Nanobody variants against a cyanobacterial DUF4351 protein

The surface covered by the binder combined greasy helical side chains with a short loop and a scattering of acidic and polar groups. It belonged to a DUF4351 domain-containing protein from Cyanophyceae, and the binder was a nanobody. All structures and binding effects described here came from computation, and none was measured in an experiment.

Target sequence: MRLDMAVLRESPWYQEIEQRGIQQGVQQGARQQLIRVLRRRFGEISQEVEARLEGESVEQLENLMDSAIAVSSLNEFVVILFR

Starting binder sequence: QVQLVESGGGLVQAGGSLRLSCAVSGRTPIILAMGWFRQAPGKEREFVAGIEWFSGKTYVADSAKGRFTISRDNAKNSVYLQMDSLKPEDTALYYCAAQVNVGTDPLETESDFDYWGQGTQVTVSS

Folding the sequences together gives this model.
Amino acid sequence: MRLDMAVLRESPWYQEIEQRGIQQGVQQGARQQLIRVLRRRFGEISQEVEARLEGESVEQLENLMDSAIAVSSLNEFVVILFR
Amino acid sequence: QVQLVESGGGLVQAGGSLRLSCAVSGRTPIILAMGWFRQAPGKEREFVAGIEWFSGKTYVADSAKGRFTISRDNAKNSVYLQMDSLKPEDTALYYCAAQVNVGTDPLETESDFDYWGQGTQVTVSS
């Protein structure tokens, strides 16, 4: 029995893998932009901060971006992040 | 709860070196900074050195600049004060302190530090 590539692309498991890849890319992009903002505003940031951001959803990263713009210091941001 | 334990103090000749350590134990809130203060007999406690935990930025009092270096150990919850070219006027009780609430900038004010150790004596003989 031979499977057509068009049939495989219609399968729920194929579409789930593709959607996961898109979500991961958006998450990593949002994380990288947040890190860039923090570095430009506050200079060096520790790997502990960078690693903590790995576990945040896209929505959480967008809220953290609002915080990163609003806070006066890295420590104020860190208190929000590790809350 | 949070305990700061200093070590490494002692008696040393002028020109010598000591390395102070401060270990954090217990269940801690997020530490934003750690610092060293000292108090000589009959004097007010004064800032010596501090480090911002999440940026790595360090601050050293003018009296210690070029002689003292503060550092942290990423693998342990520890901060160190390397003291070189020691002078008799460096004789004091040295306290480790930790900041867990956002304070003023720079990190030189006692009121910005929330937890304090018991102190370790440093005595520099001439």

Residues are numbered sequentially along each chain, without an antibody numbering scheme. On the target, the helices supplied Phe42, Glu48, Val49, Leu74, Asn75, Glu76, Val78, Val79 and Phe82, while Gly43 to Ser46 and Ser73 lay in loops. Every replacement was made in the binder, on the best design so far, called the current lead. The starting design, which could not be placed reliably on the target, held that role at the outset.

With S55L, in the binder's CDR2 loop, the predicted affinity for the target fell. Leucine offers more nonpolar surface than serine, but neither design settled into a dependable position, so contacts could not explain the drop.

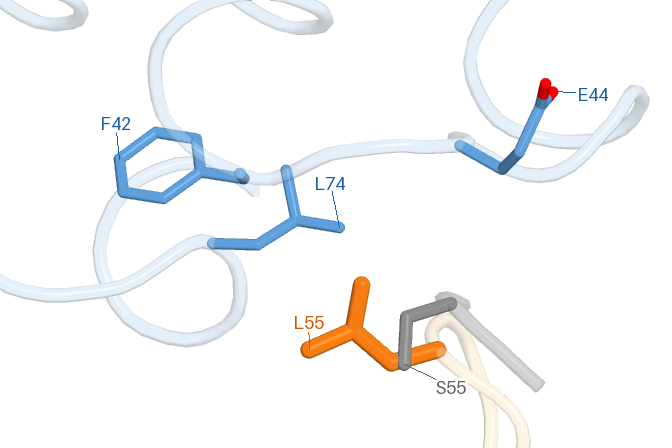
S55L near target Phe42, Glu44 and Leu74, with the old side chain gray, the new one orange and target residues blue. Dashes in these pictures mark polar contacts in a single prediction; the description keeps to bonds found in a majority of the models.

With F54P and S55F in place in CDR2, the binder was predicted to underperform the current lead. Proline removed an aromatic ring and constrained the backbone, while phenylalanine added bulk next door. The placement remained uncertain, and neither replacement could be singled out.

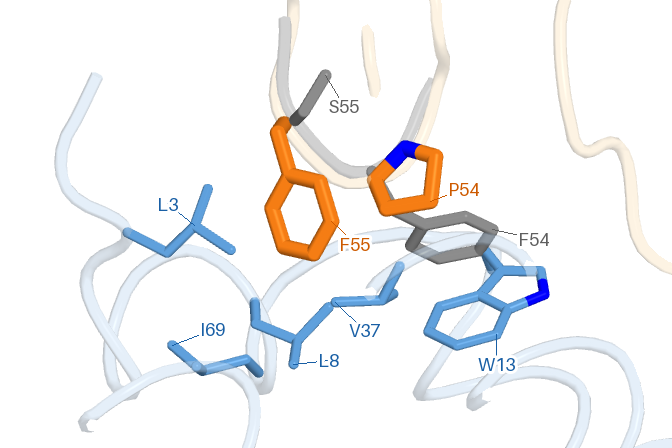
F54P and S55F, with the old binder laid onto the new pose, near target Leu3, Leu8, Trp13, Val37 and Ile69.

The variant with G56V in CDR2 and V100I in CDR3 was a stronger predicted hit and became the current lead. The binder now had a discernible position, with Val56 grazing target Glu44 and Ser46 and Ile100 making no lasting contact. Valine may have steadied a loop that glycine left flexible, but the credit belonged to the pair.

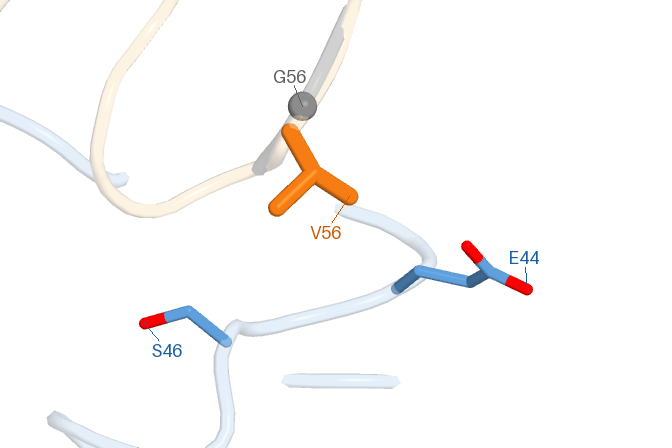
G56V beside target Glu44 and Ser46.

With V56S in CDR2 and G103R in CDR3, the computed affinity stayed about where it was. Ser56 lost valine's faint touch on the target loop, and Arg103, like the glycine before it, found no regular partner. Binder Phe54 came to rest against target Glu48, but the current lead was kept.

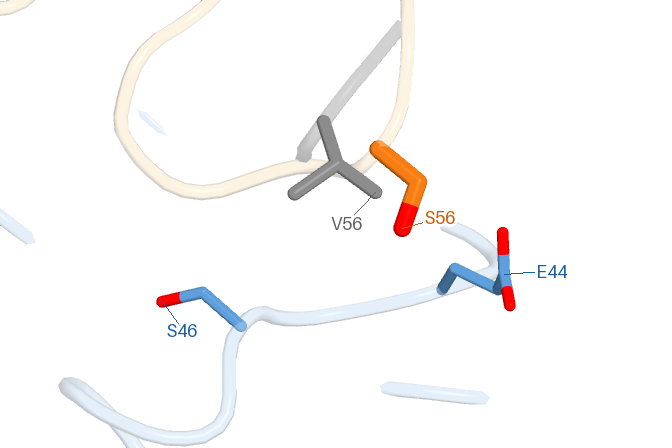
V56S beside target Glu44 and Ser46.

With S55T in place, the binder underperformed the current lead in the prediction. Ser55 had brushed target Glu44 and Leu74, whereas the threonine variant could no longer be placed with confidence. Branching so close to the backbone may have suited this loop poorly.

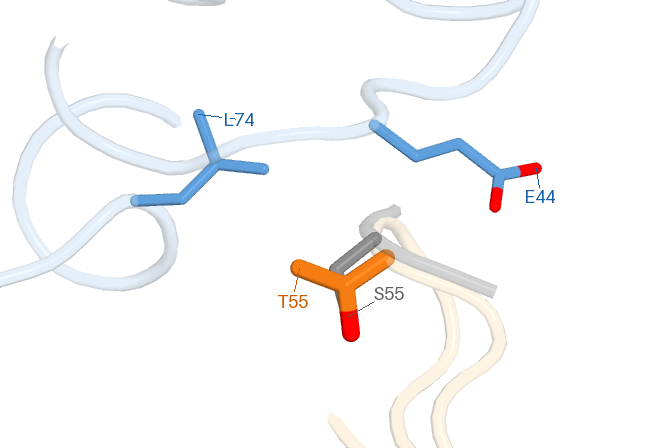
S55T near target Glu44 and Leu74.

The variant with S55L, now made alongside Val56 and Ile100, was a stronger predicted hit and became the current lead. Where serine had only skimmed the surface, leucine nestled against target Phe42, Ile45 and Leu74, a good chemical match for a nonpolar side chain. Binder Phe54 leaned on target Glu48 as binder Asn74 left it, and binder Val56 gained a backbone hydrogen bond to the backbone of target Glu44. The same replacement had fared worse in the starting design, so its value evidently depended on the surrounding sequence.

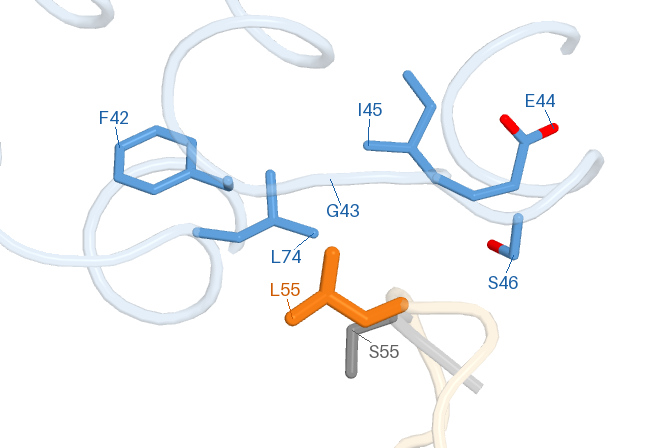
S55L beside target Phe42 to Ser46 and Leu74.

With L55F, the predicted affinity fell sharply. Leucine's contacts with target Phe42, Ile45 and Leu74 gave way to an uncertain placement of the whole binder. Both residues are hydrophobic, so the larger, rigid ring was probably the wrong shape for the space.

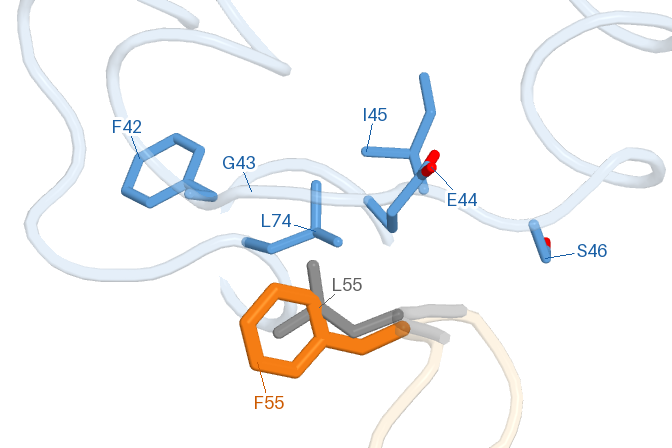
L55F beside target Phe42 to Ser46 and Leu74.

With I30A in CDR1 and F54Y in place, the binder was expected to underperform the current lead. Ile30 had rested on target Phe82, which the short alanine no longer reached. Tyr54 kept phenylalanine's backbone hydrogen bond to target Ser46 and its packing against Glu48, Val49, Val78 and Phe82. Either the lost contact or the added hydroxyl could have been responsible.

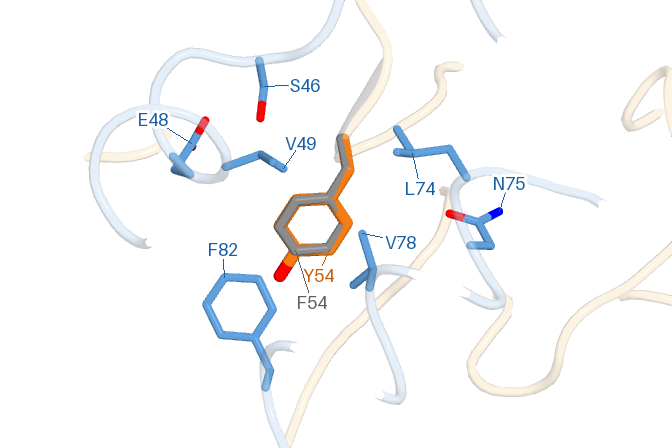
F54Y among target Ser46, Glu48, Val49, Leu74, Asn75, Val78 and Phe82.

The variant with W53F in CDR2 was a stronger predicted hit and took over as the current lead. Both rings made only glancing contact with target Ser46 and Glu48, and binder Leu55 actually lost its packing against target Ile45. The contacts did not account for the gain.

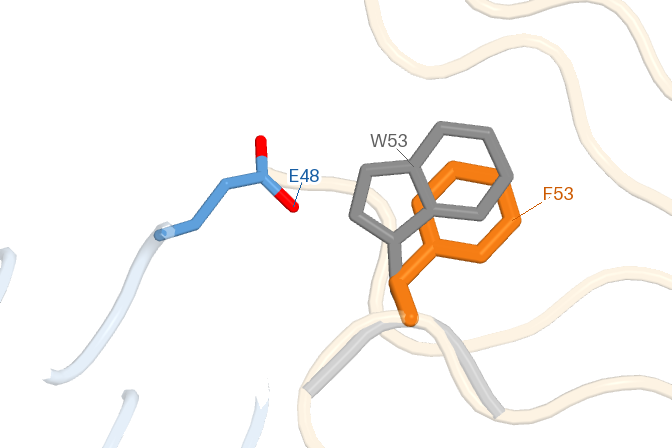
W53F beside target Glu48.

With I30L, the predicted affinity rose, and this variant became the current lead. Isoleucine had lain against target Phe82, while leucine reached Val78 as well, and binder Leu32 settled onto target Val79. The two side chains are isomers, so moving the branch outward probably let CDR1 fit the nonpolar face of this helix more closely.

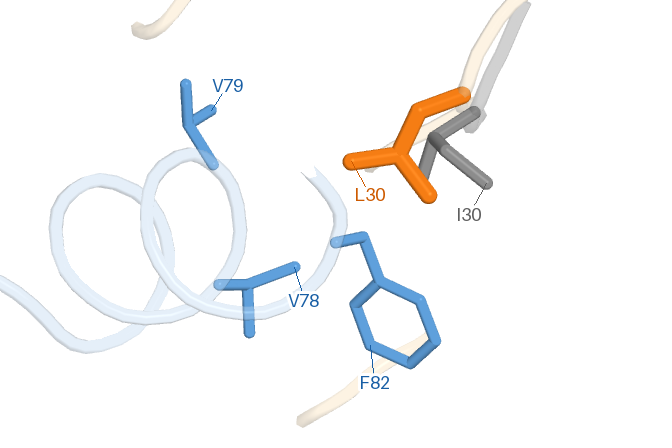
I30L beside target Val78, Val79 and Phe82.

With F54W and V56D in place, the binder was predicted to underperform the current lead by a wide margin. Both positions kept their partners, but binder Glu52 lost a hydrogen bond to target Asn75. Tryptophan may have crowded its site, and aspartate put a negative charge against the acidic target Glu44. Their effects could not be separated.

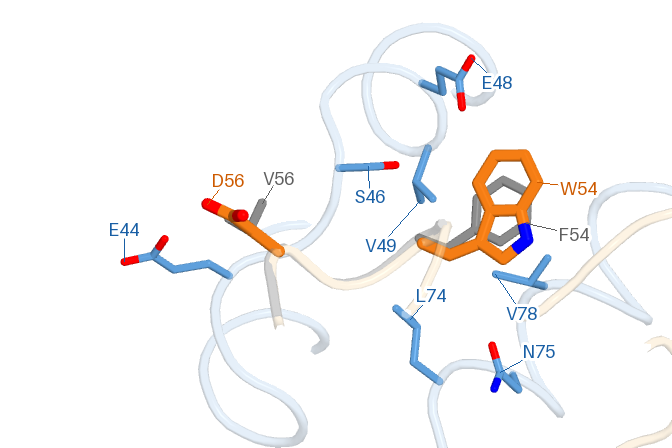
F54W and V56D near target Glu44, Ser46, Glu48, Val49, Leu74, Asn75 and Val78.

The variant with F54Y and L55H was a much weaker predicted hit than the current lead. Tyr54 preserved the contacts of phenylalanine. His55 still touched target Leu74 but traded packing against Phe42 for a hydrogen bond to its backbone, and the bond from binder Glu52 to target Asn75 disappeared. Bringing polar groups into largely greasy surroundings plausibly cost more than the new bond returned.

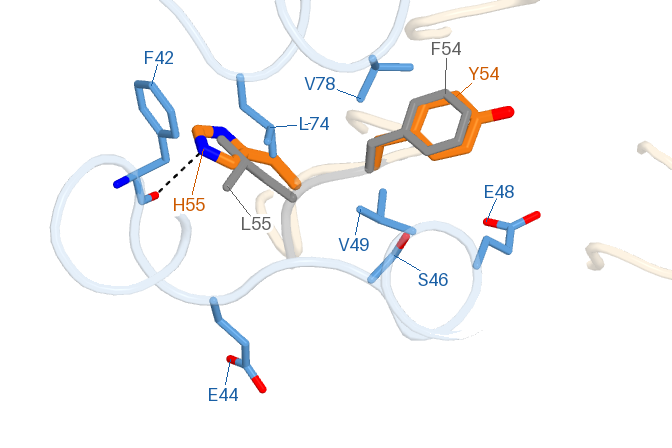
F54Y and L55H near target Phe42, Glu44, Ser46, Glu48, Val49, Leu74 and Val78.

With F113Y in CDR3, the modelled affinity was essentially unchanged, and the current lead stayed. Neither ring made sustained contact with the target, which probably explained why an extra hydroxyl mattered so little here.

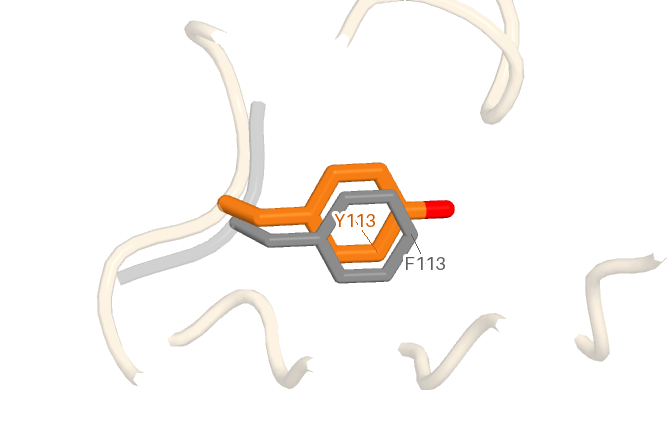
F113Y, with no target residue close enough to be drawn.

With F54G in place, the binder was predicted to fall far below the current lead. Glycine kept the backbone hydrogen bond to target Ser46 but gave up the ring's packing against Glu48, Val49, Val78 and Phe82. Binder Phe53 picked up contacts with target Ser46, Glu48 and Val78, while binder Glu52 lost its bond to target Asn75. Because this replacement came alone, it was the clearest evidence that the Phe54 side chain mattered and that its neighbor could not stand in for it.

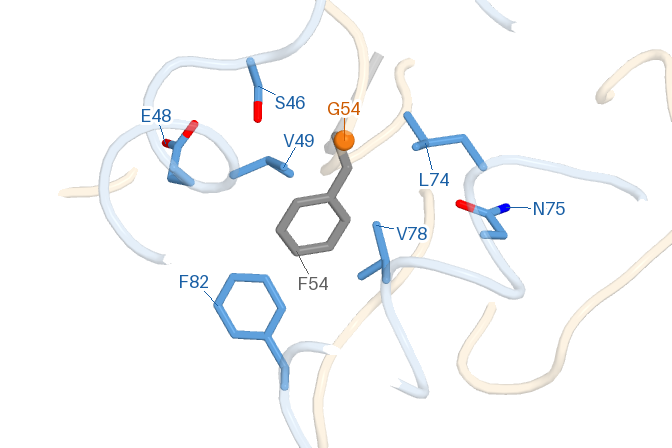
F54G among target Ser46, Glu48, Val49, Leu74, Asn75, Val78 and Phe82.

The variant with F54Y and, in CDR3, V102Q was a weaker predicted hit than the current lead. Tyr54 again retained the same partners. Gln102 lay against target Asn75 and Glu76, as valine had, and added a hydrogen bond to Ser73, but binder Leu32 slipped off target Val79. Every variant carrying Tyr54 had fared worse, which cast suspicion on the hydroxyl, although tyrosine was never tried alone.

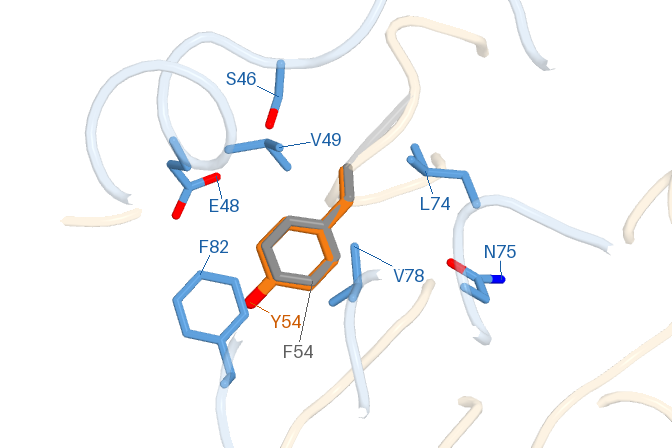
F54Y among target Ser46, Glu48, Val49, Leu74, Asn75, Val78 and Phe82.

With L55N, the predicted affinity fell. Leucine had pressed against target Phe42 and Leu74, whereas asparagine only skimmed Glu44, Ile45, Ser46 and Leu74. The hydrogen bonds from binder Glu52 to target Asn75 and from binder Val56 to target Glu44 also went. Asparagine is close to leucine in size, so its polarity was the likelier problem.

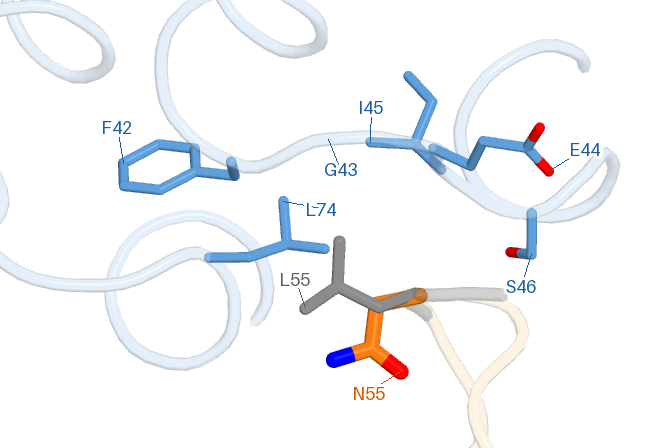
L55N beside target Phe42 to Ser46 and Leu74.

With L55S in place, restoring the original residue, the binder underperformed the current lead in the prediction. Serine merely brushed target Glu44 and Leu74, and the same hydrogen bonds from binder Glu52 and Val56 were lost. Leucine therefore seemed both to cover a hydrophobic spot and to hold its neighbors in position.

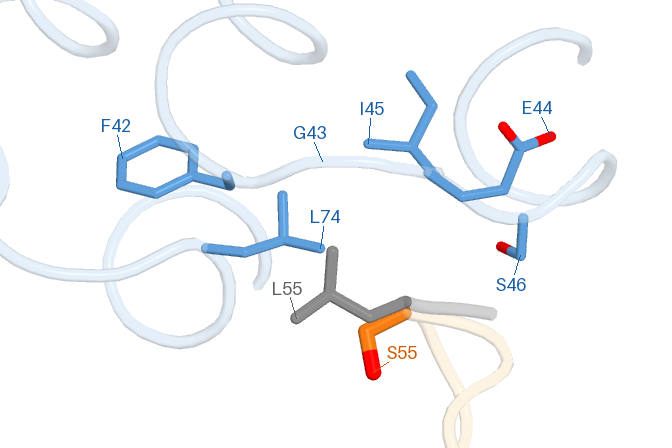
L55S beside target Phe42 to Ser46 and Leu74.

The best design overall was the lead established by I30L, which also carried W53F, S55L, G56V and V100I. It was predicted to bind far better than the starting design, and its interface was modelled with confidence.

Final binder sequence: QVQLVESGGGLVQAGGSLRLSCAVSGRTPLILAMGWFRQAPGKEREFVAGIEFFLVKTYVADSAKGRFTISRDNAKNSVYLQMDSLKPEDTALYYCAAQINVGTDPLETESDFDYWGQGTQVTVSS

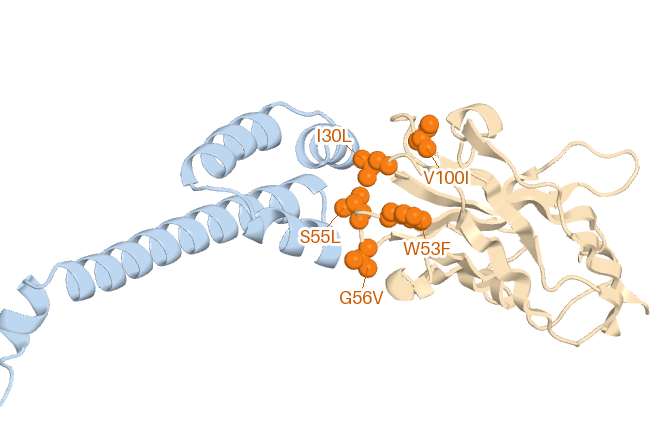
The whole final complex, with the target pale blue, the binder pale orange and side chains that differ from the start as orange spheres.

The predictions favored a binder that covered this target's nonpolar side chains with closely fitting hydrophobic residues. In CDR2, that meant phenylalanine at position 54, against target Glu48, Val49, Val78 and Phe82, and leucine at 55, against target Phe42 and Leu74. In CDR1, it meant leucine at 30 on target Val78 and Phe82, supported by Leu32 on target Asn75 and Val79. Phenylalanine was also preferred to tryptophan at 53, for unclear reasons.

Polar contacts framed this core. The backbones of binder Phe54 and Val56 bonded to those of target Ser46 and Glu44, binder Glu52 hydrogen-bonded to target Asn75, and the binder's framework Arg72 formed a salt bridge with target Glu48. Binder Val102 rested on target Asn75 and Glu76. Positions 32, 52 and 72 were never varied, so their ideal side chains remained untested.

The predictions argued against removing the ring at binder position 54 and against putting a polar residue or a bulky aromatic at 55. More tentatively, since these came only in pairs, they disfavored tyrosine or tryptophan at 54, alanine at 30, glutamine at 102 and an acidic residue at 56 facing target Glu44. Throughout, they favored keeping the hydrophobic fit over adding a hydrogen bond at its expense.